# Side-chain chemistry at a nanobody interface with a bacterial thioredoxin domain

The site on this bacterial thioredoxin domain-containing protein poses a mixed chemical problem. A binder must cover nonpolar side chains on loops and a helix while accommodating a histidine, charged groups and exposed backbone, which pay a price if buried without a partner.

Target: MADKLLIRVFTHPACSGCGPALRMVWEMVEQEKEVFSLRTVKLENKDGLQEAYREGIKTIPTIILSSGEKELERIVGSPSREQLAAFKSYLKR

Starting nanobody: QVQLVESGGGLVQAGGSLRLSCAASGFTIRNSLVAWYRQAPGKEREWVAAISEDGSDTKYADSVKGRFTISRDNAKNTVYLQMNSLKPEDTAVYYCYVLENDQYWGQGTQVTVSA

The predicted pose of the binder on its target:
């Protein structure tokens, strides 16, 4: 089990909402670096396409919060600040 | 059901041009991110170009920038890839990809560029 919670942001270069979404997530992660890690899953890459297929991604952006292999929550589409702030609730276990 | 049909591939000499088409049925392509990928023999499938859901943004892999242009004709429910200044290294099967409540691929069209 990982010590940090992992946030994955699924993106594509021509995705109009992906840049803003990634910036919002990045800003939150920078405030909580001891707890969150961030990885961009890029659908332009073979590995990113395969990962998106395995995770059942139906639109982008999609943001998935995980603890180790366990998915805790996902946001489908552009996130709100409230949705991202809710990720912090998993820190207070 | 979503269906994607690529066409326009063929054999062309280096320096030549081809226009690929990706015609969609079963959904309105107007609201979908559409991308072209290609796969050369013995190589991994790689991204080539993409056009945003509303058509306002286009992006290209570095290897094709300035030579390829992706465009959208919503009246025909079709996306195009104009390929100019073709090189032998552009030889590949070209696939259309759509992300619309699922991930969809066309069957591909062969492009062969001879020296």
């Amino acid at each position: 089990m990982a010590d940090k919670l992992l946030i994955r942001v699924f993106t594509h270069p021509a995705c109009s909402g992906c840049g803003p979404a990634l910036r919002m997530v990045w800003e939150m992660v920078e405030q909580e670096k001891e707890v969150f890690s961030l990885r961009t899953v890029k659908l332009e890459n073979k590995d990113g396409l395969q990962e998106a297929y395995r995770e059942g991604i139906k639109t982008i952006p999609t943001i998935i919060l995980s603890s180790g292999e366990k998915e805790l929550e996902r946001i489908v589409g552009s996130p709100s600040r409230e949705q991202l702030a809710a990720f912090k609730s998993y820190l207070k276990r | 059901q979503v269906q994607l049909v690529e066409s326009g591939g063929g054999l062309v000499q280096a320096g030549g041009s081809l226009r690929l088409s990706c015609a969609a049925s079963g959904f309105t392509i107007r609201n979908s991110l559409v991308a072209w990928y290609r796969q050369a023999p013995g190589k991994e499938r790689e991204w080539v170009a993409a056009i945003s859901e509303d058509g306002s943004d286009t992006k290209y892999a570095d290897s094709v920038k300035g030579r390829f242009t992706i465009s959208r004709d919503n009246a025909k429910n079709t996306v195009y890839l104009q390929m100019n200044s073709l090189k032998p290294e552009d030889t590949a099967v070209y696939y259309c990809y759509v992300l619309e409540n699922d991930q969809y691929w066309g069957q591909g069209t062969q492009v062969t560029v001879s020296a």

Numbering is sequential along each chain, not by an antibody scheme. All structures and binding effects are computed estimates that only experiment could confirm. Each variant is built on, and compared with, the best design so far, called the incumbent.

Initially, the nanobody's Leu33, Trp47 and Lys59 lie against the target loop spanning His12 to Cys15. Its Tyr37, Tyr97 and Trp105 meet the target's helical Leu49, while its CDR3 loop follows target residues Ile57 to Ile60.

## CDR3 and the neighbouring CDR2 rim

The predicted grip of the p.Tyr97Arg variant on the target loosens greatly. The binder's Tyr97 rests on target Leu49, and with arginine no reliable pose emerges. A flexible, charged chain is probably a poor substitute for a ring against this nonpolar surface.

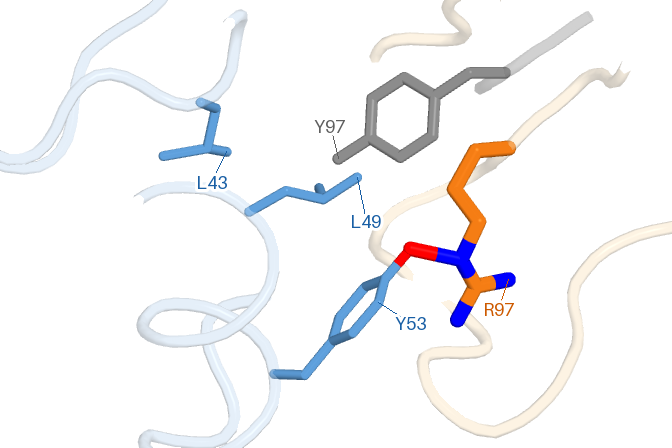
The p.Tyr97Arg edit beside target Leu43, Leu49 and Tyr53, with the old side chain gray, the new one orange and target residues blue. The close-ups each come from a single predicted structure, whose polar contacts are dashed; some don't hold up in repeat predictions, and the text doesn't count them.

Upon p.Asp57Asn + p.Glu100Gln, the complex is predicted to form more readily, and this variant becomes the incumbent. Both edits turn an acid into a neutral amide. Binder position 57 still grazes target Pro13 and Ala14, and position 100 target Lys58, while the binder's Gln103 gains contact with target Ala52. Amides may be cheaper to desolvate at the rim, but neither edit can be credited separately.

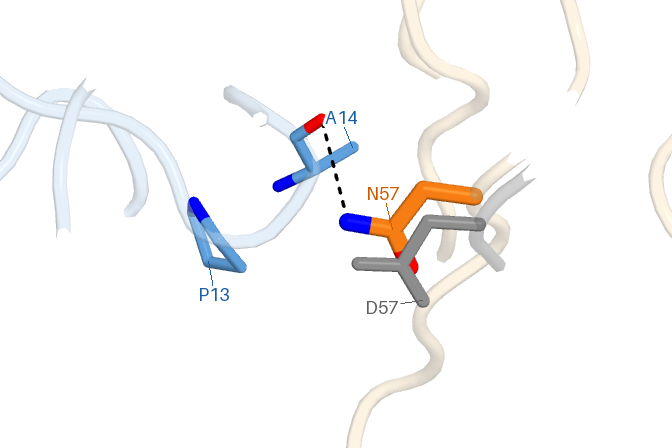
The p.Asp57Asn edit near target Pro13 and Ala14.

The p.Tyr97Ala + p.Asp102Arg variant is likely to bind far less avidly than the incumbent. It has no dependable pose. Alanine removes the ring covering target Leu49, while arginine reverses a charge at the edge of target Lys58; the lost packing is a plausible, though unisolated, cause.

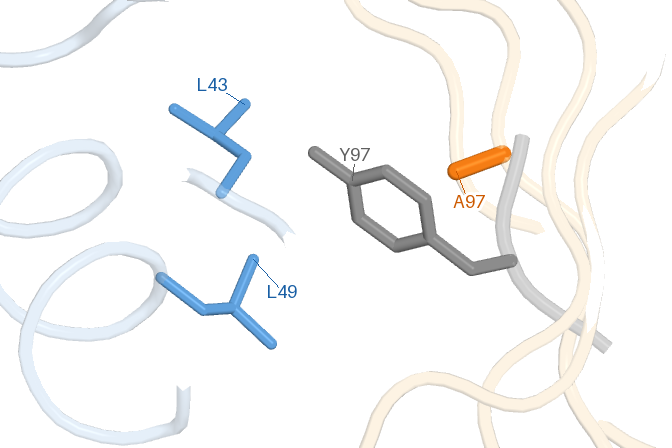
The p.Tyr97Ala edit beside target Leu43 and Leu49.

For p.Leu99Tyr + p.Gln103Phe, predicted affinity is much lower than the incumbent's, and placement is uncertain. The binder's Leu99 nestles against target Lys58, Thr59 and Ile60, and its Gln103 hydrogen-bonds to the backbone of target Ala52 and Ile57. Tyrosine may crowd the first site, and phenylalanine's ring cannot supply those bonds.

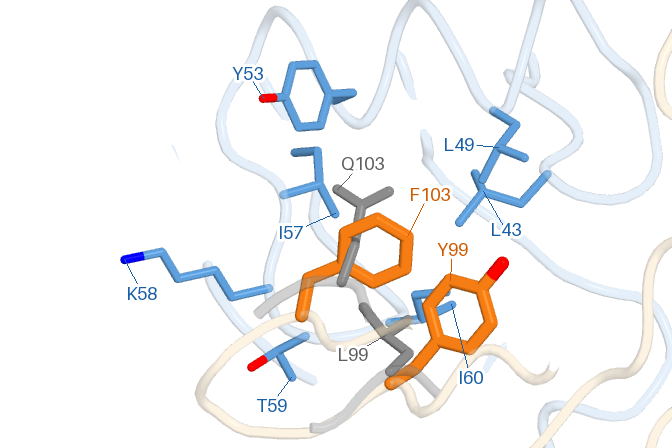
The p.Leu99Tyr + p.Gln103Phe edits among target Leu49, Tyr53 and Ile57 to Ile60.

## CDR1 and the base of CDR3

As long as p.Leu33Phe + p.Asn101Phe is included, the binder is expected to fall far short of the incumbent. Its Phe33 keeps target His12 and Ala14 but exchanges Cys15 for Ile60, and its Phe101 retains the backbone bond to target Lys58. Target His12 switches its hydrogen bond from binder Tyr37 to Trp47; these two also lose packing on target Glu44 and Pro13, respectively. This rearrangement may be the cost, and either edit could cause it.

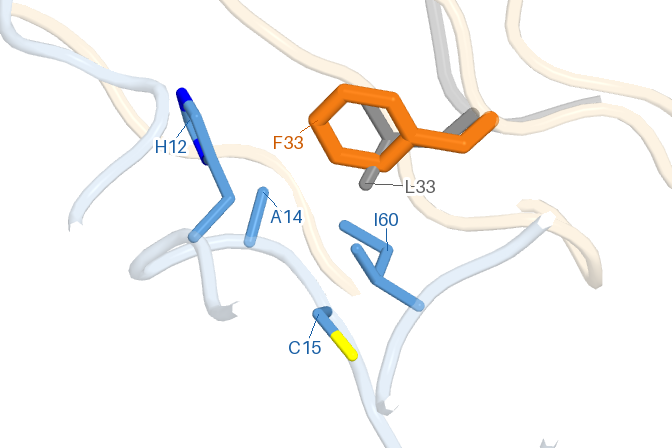
The p.Leu33Phe edit beside target His12, Ala14, Cys15 and Ile60.

The p.Tyr97Glu + p.Leu99Gln variant binds much less tightly than the incumbent in the prediction, with no settled pose. Both edits put polar groups where hydrophobic side chains cover target Leu49 and Ile60, probably making those surfaces less rewarding to bury.

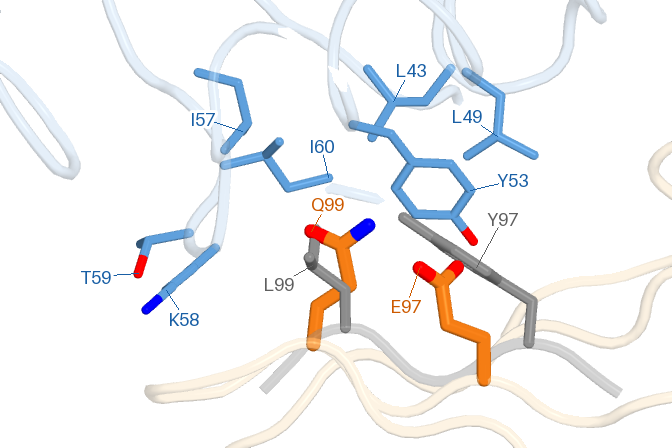
The p.Tyr97Glu + p.Leu99Gln edits among target Leu43, Leu49 and Ile57 to Ile60.

The modelled grip of p.Ile51Leu + p.Tyr97Leu weakens sharply, and its placement is unresolved. The binder's Ile51 only brushes target Ala14, so suspicion falls on position 97. Leucine is hydrophobic, but may lack the reach and flat face that tyrosine offers target Leu49.

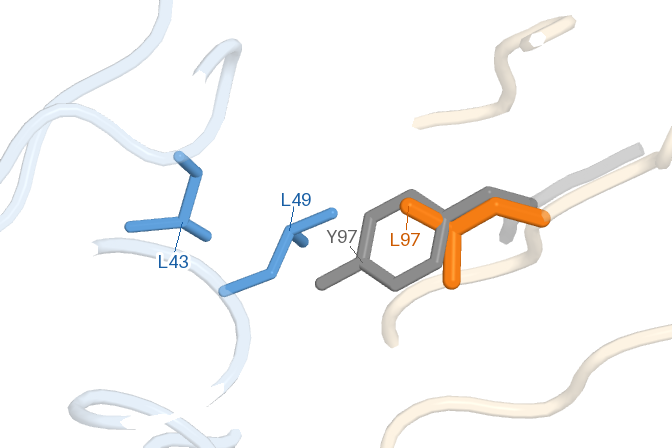
The p.Tyr97Leu edit beside target Leu43 and Leu49.

Upon p.Leu99Tyr + p.Asp102Ser, the complex is predicted to form far less readily. No convincing pose remains. The binder's Asp102 merely skirts target Lys58, so the recurring tyrosine, perhaps too bulky beside target Thr59 and Ile60, is the likelier cause.

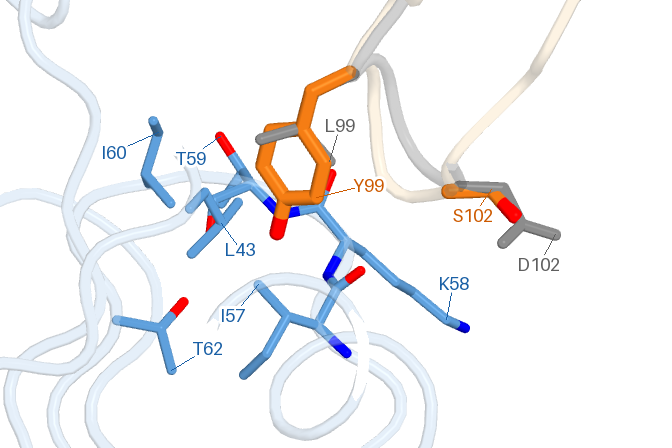
The p.Leu99Tyr + p.Asp102Ser variant laid onto the earlier design's pose, near target Leu43, Ile57 to Ile60 and Thr62.

## Around the target's histidine loop and helix

The p.Ser56Gly variant is likely to bind about as well as the incumbent, which stays in place. Neither residue at this CDR2 position touches the target consistently, so losing the hydroxyl apparently costs little.

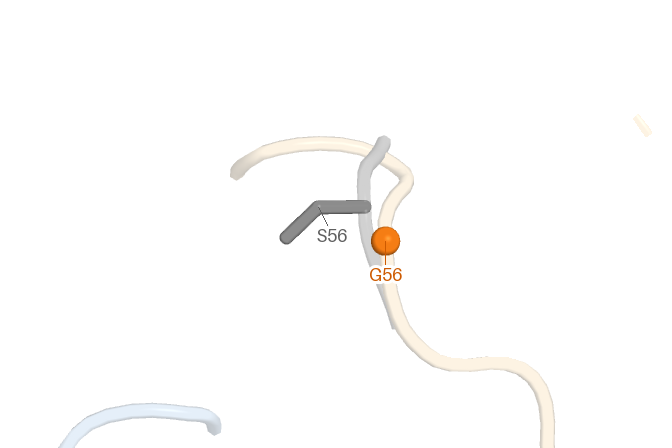
The p.Ser56Gly edit, with no target residue close enough to draw.

For p.Gln103Asp, computed affinity is far below the incumbent's, and no trustworthy pose is found. Glutamine can donate hydrogen bonds to backbone carbonyls around target Ala52 and Ile57. Aspartate is shorter, charged and unable to donate, which plausibly explains the loss.

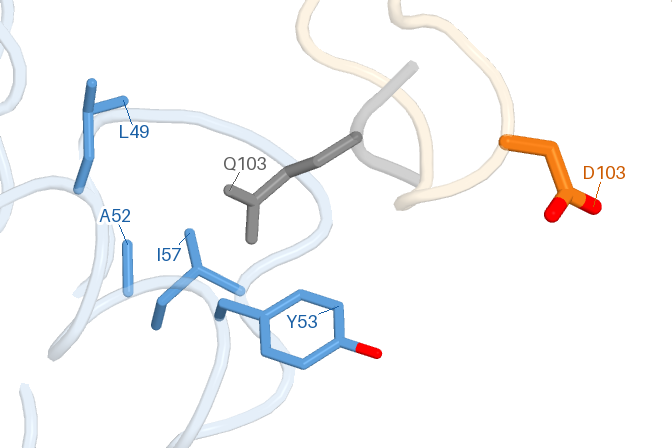
The p.Gln103Asp variant laid onto the earlier design's pose, near target Leu49, Ala52, Tyr53 and Ile57.

With p.Ala35Asn + p.Asp102Glu included, the binder is expected to underperform the incumbent badly, and its placement is uncertain. The original residues only lightly touch target His12 and Lys58, respectively, so contacts explain little. Asparagine might crowd the histidine.

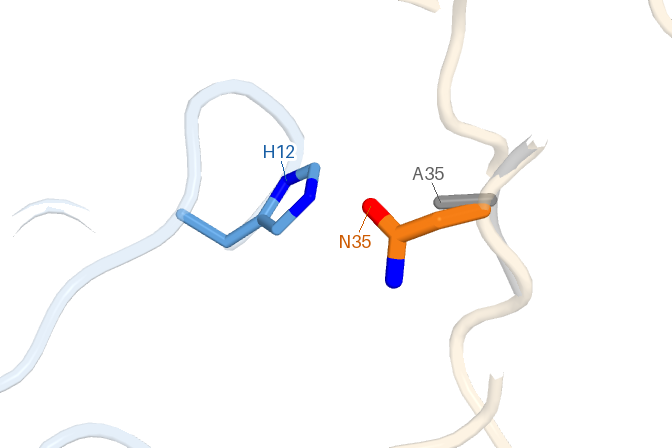
The p.Ala35Asn edit beside target His12, with the variant laid onto the earlier design's pose.

The p.Leu33Tyr variant is predicted to bind about as tightly as the incumbent and is not retained. Tyrosine keeps leucine's contacts with target His12, Ala14 and Cys15, adds Pro13 and Ile60, and hydrogen-bonds to His12 and the Pro13 backbone. The binder's Asn57 also settles against target Ala14. A ring evidently fits here, but desolvating its hydroxyl may offset the new bonds.

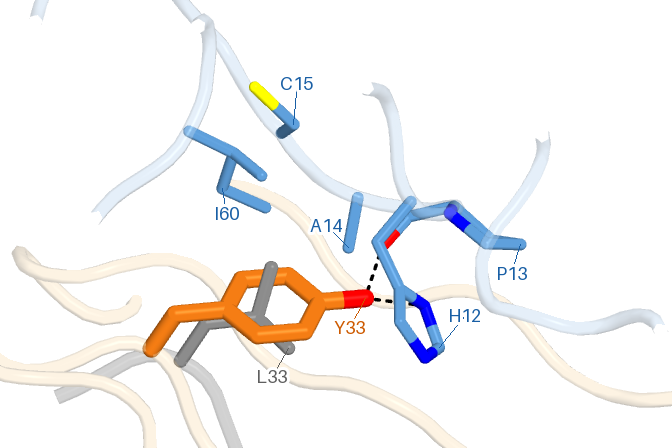
The p.Leu33Tyr edit beside target His12 to Cys15 and Ile60.

The computed grip of p.Ile51Thr + p.Gln100Ser neither tightens nor loosens appreciably, so the incumbent stands. Both binder positions remain marginal, beside target Ala14 and Lys58, respectively. The binder's Asn57 gains a bond to the target's Pro13 backbone and packing on Ala14, without evident benefit.

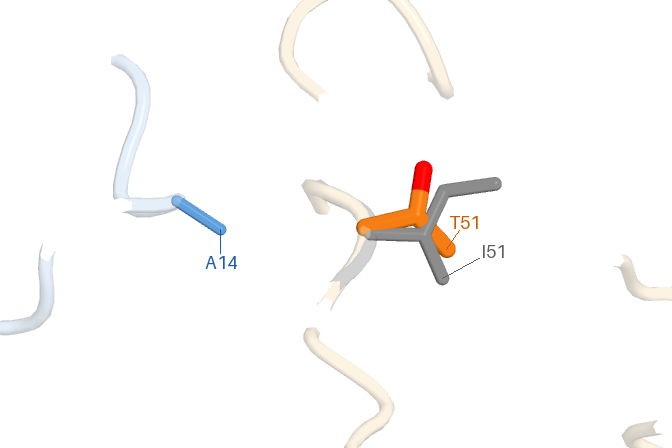
The p.Ile51Thr edit near target Ala14.

## The two target loops and their flanks

Upon p.Leu33Ile + p.Leu99Tyr, the modelled complex forms much less readily and has no reliable geometry. Isoleucine moves the branch point of the side chain facing target His12 to Cys15. However, Tyr99 has now accompanied large losses with three different partner edits, suggesting a poor fit against target Lys58 to Ile60.

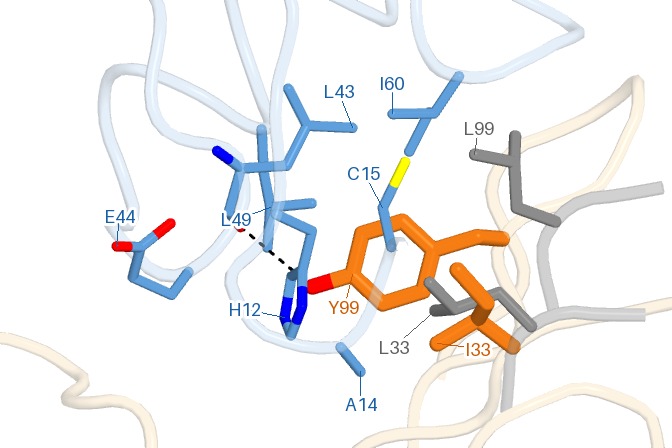
The p.Leu33Ile + p.Leu99Tyr edits among target His12, Ala14, Cys15, Leu43, Leu49 and Ile60.

The p.Ser52Asp + p.Lys59Ser variant is likely to bind far less avidly than the incumbent. Contacts shift only modestly: the binder's Asp52 skims target Ala14 and Ser16, its Ser59 still meets target Pro13 and Ala14, its Asn57 gains target Ala14, and its Tyr37 loses target Glu44. These changes hardly explain so large a drop, though an unpaired carboxylate or the loss of lysine's long chain could contribute.

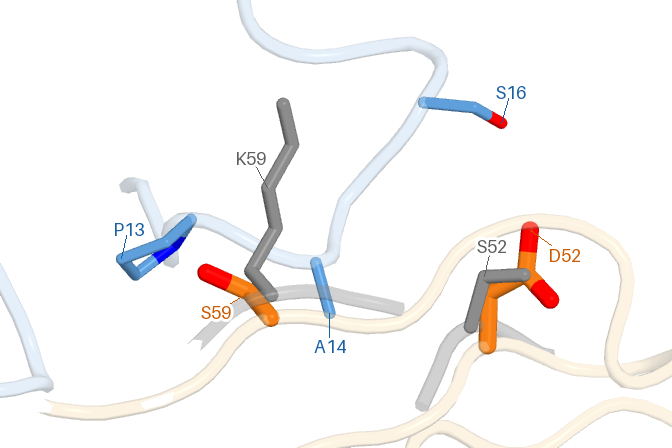
The p.Ser52Asp + p.Lys59Ser edits near target Pro13, Ala14 and Ser16.

For p.Leu99Phe + p.Gln100Gly, predicted affinity is much lower, with no stable placement. Phenylalanine may overfill leucine's seat against target Lys58 to Ile60, while glycine may make CDR3 too flexible.

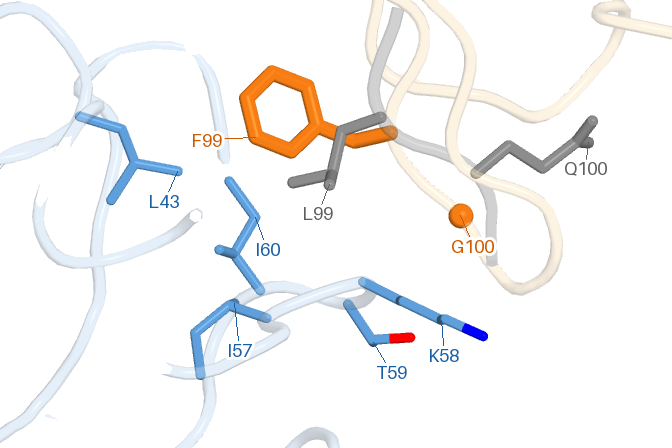
The p.Leu99Phe + p.Gln100Gly edits near target Leu43 and Ile57 to Ile60.

As long as p.Asp102Arg is included, the binder is expected to outbind the incumbent, and this variant takes its place. Arginine only grazes target Ile57 and Lys58, but the binder's Gln103 leaves target Ala52 and Ile57 to bond with the backbone of target Leu49. An indirect adjustment of CDR3 may be responsible, since charge pairing with lysine cannot be. The earlier loss with p.Tyr97Ala + p.Asp102Arg now points to the alanine.

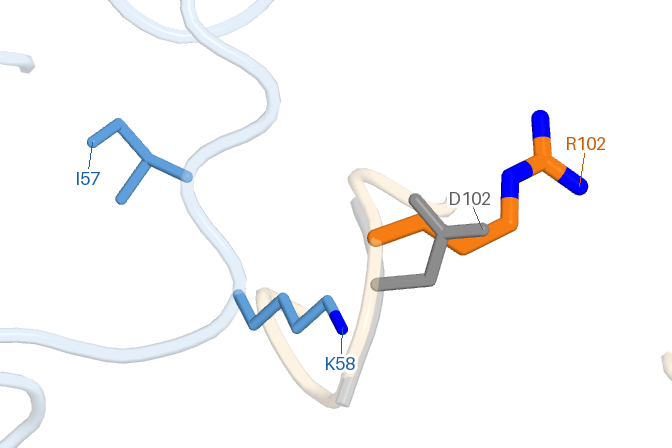
The p.Asp102Arg edit near target Ile57 and Lys58.

The p.Leu99Pro variant binds far less tightly than the new incumbent in the prediction, and its pose is unresolved. Leucine here spans target Ile57 to Ile60. Proline shortens that reach and constrains the backbone, probably spoiling the fit.

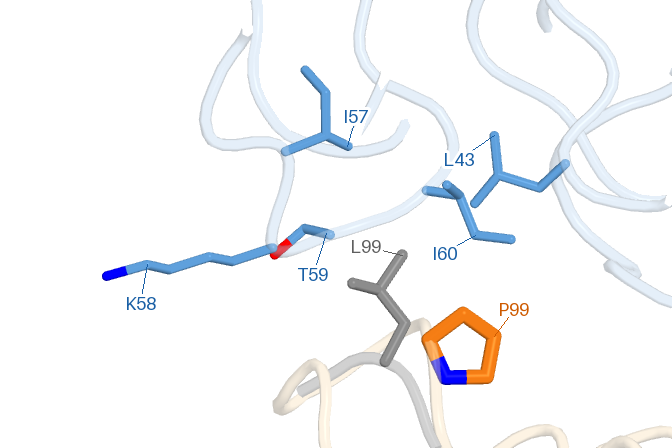
The p.Leu99Pro edit beside target Leu43 and Ile57 to Ile60.

The predicted grip of p.Lys59Met + p.Leu99Glu loosens greatly, leaving no credible pose. Methionine could plausibly mimic lysine's packing on target Pro13 and Ala14, so a charge against target Ile57 and Ile60 is the more likely problem, though it is not isolated.

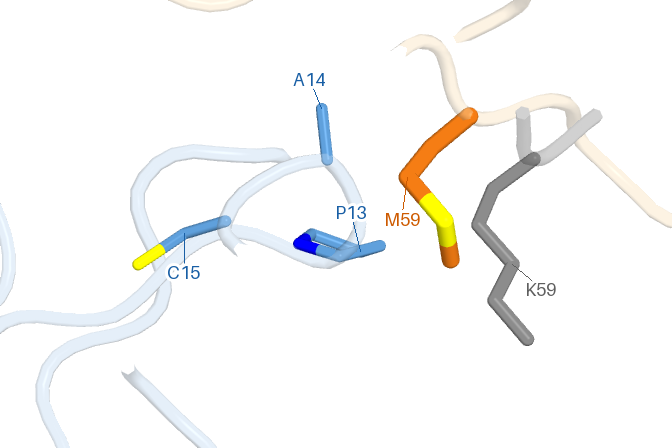
The p.Lys59Met edit near target Pro13, Ala14 and Cys15.

## What the site asks of a binder

The best design carries p.Asp57Asn + p.Glu100Gln + p.Asp102Arg. It is predicted to bind far better than the start, with a confidently modelled interface in which its Asn57 packs on target Ala14 and bonds to that residue's backbone.

Final nanobody: QVQLVESGGGLVQAGGSLRLSCAASGFTIRNSLVAWYRQAPGKEREWVAAISEDGSNTKYADSVKGRFTISRDNAKNTVYLQMNSLKPEDTAVYYCYVLQNRQYWGQGTQVTVSA

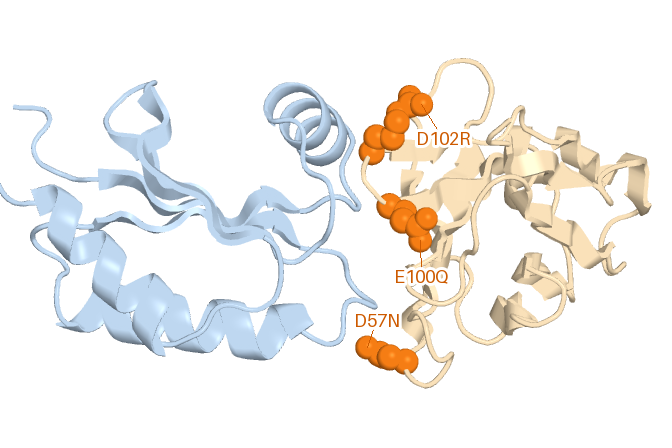
The final complex, with the target pale blue, the binder pale orange and side chains that differ from the start as orange spheres.

The predictions favor a preserved core. The binder's Tyr97 covers target Leu49 alongside Tyr37 and Trp105, and its Leu99 fits against target Ile57 to Ile60. Its Gln103 offers a neutral hydrogen-bond donor to target backbone, and the backbone of its Asn101 pairs with target Lys58. Around target His12, the binder's Tyr37 supplies a hydrogen bond, Trp47 and Lys59 pack along the loop, and position 33 accepts leucine or tyrosine.

At the rim, the predictions favor replacing acids, with amides at binder positions 57 and 100, tested together, and arginine at 102. They argue against removing the ring at 97, placing aromatic, polar or proline residues at 99, or putting an acid at 103, although several of these substitutions appear only in pairs. Extra contacts alone are not enough to raise predicted affinity.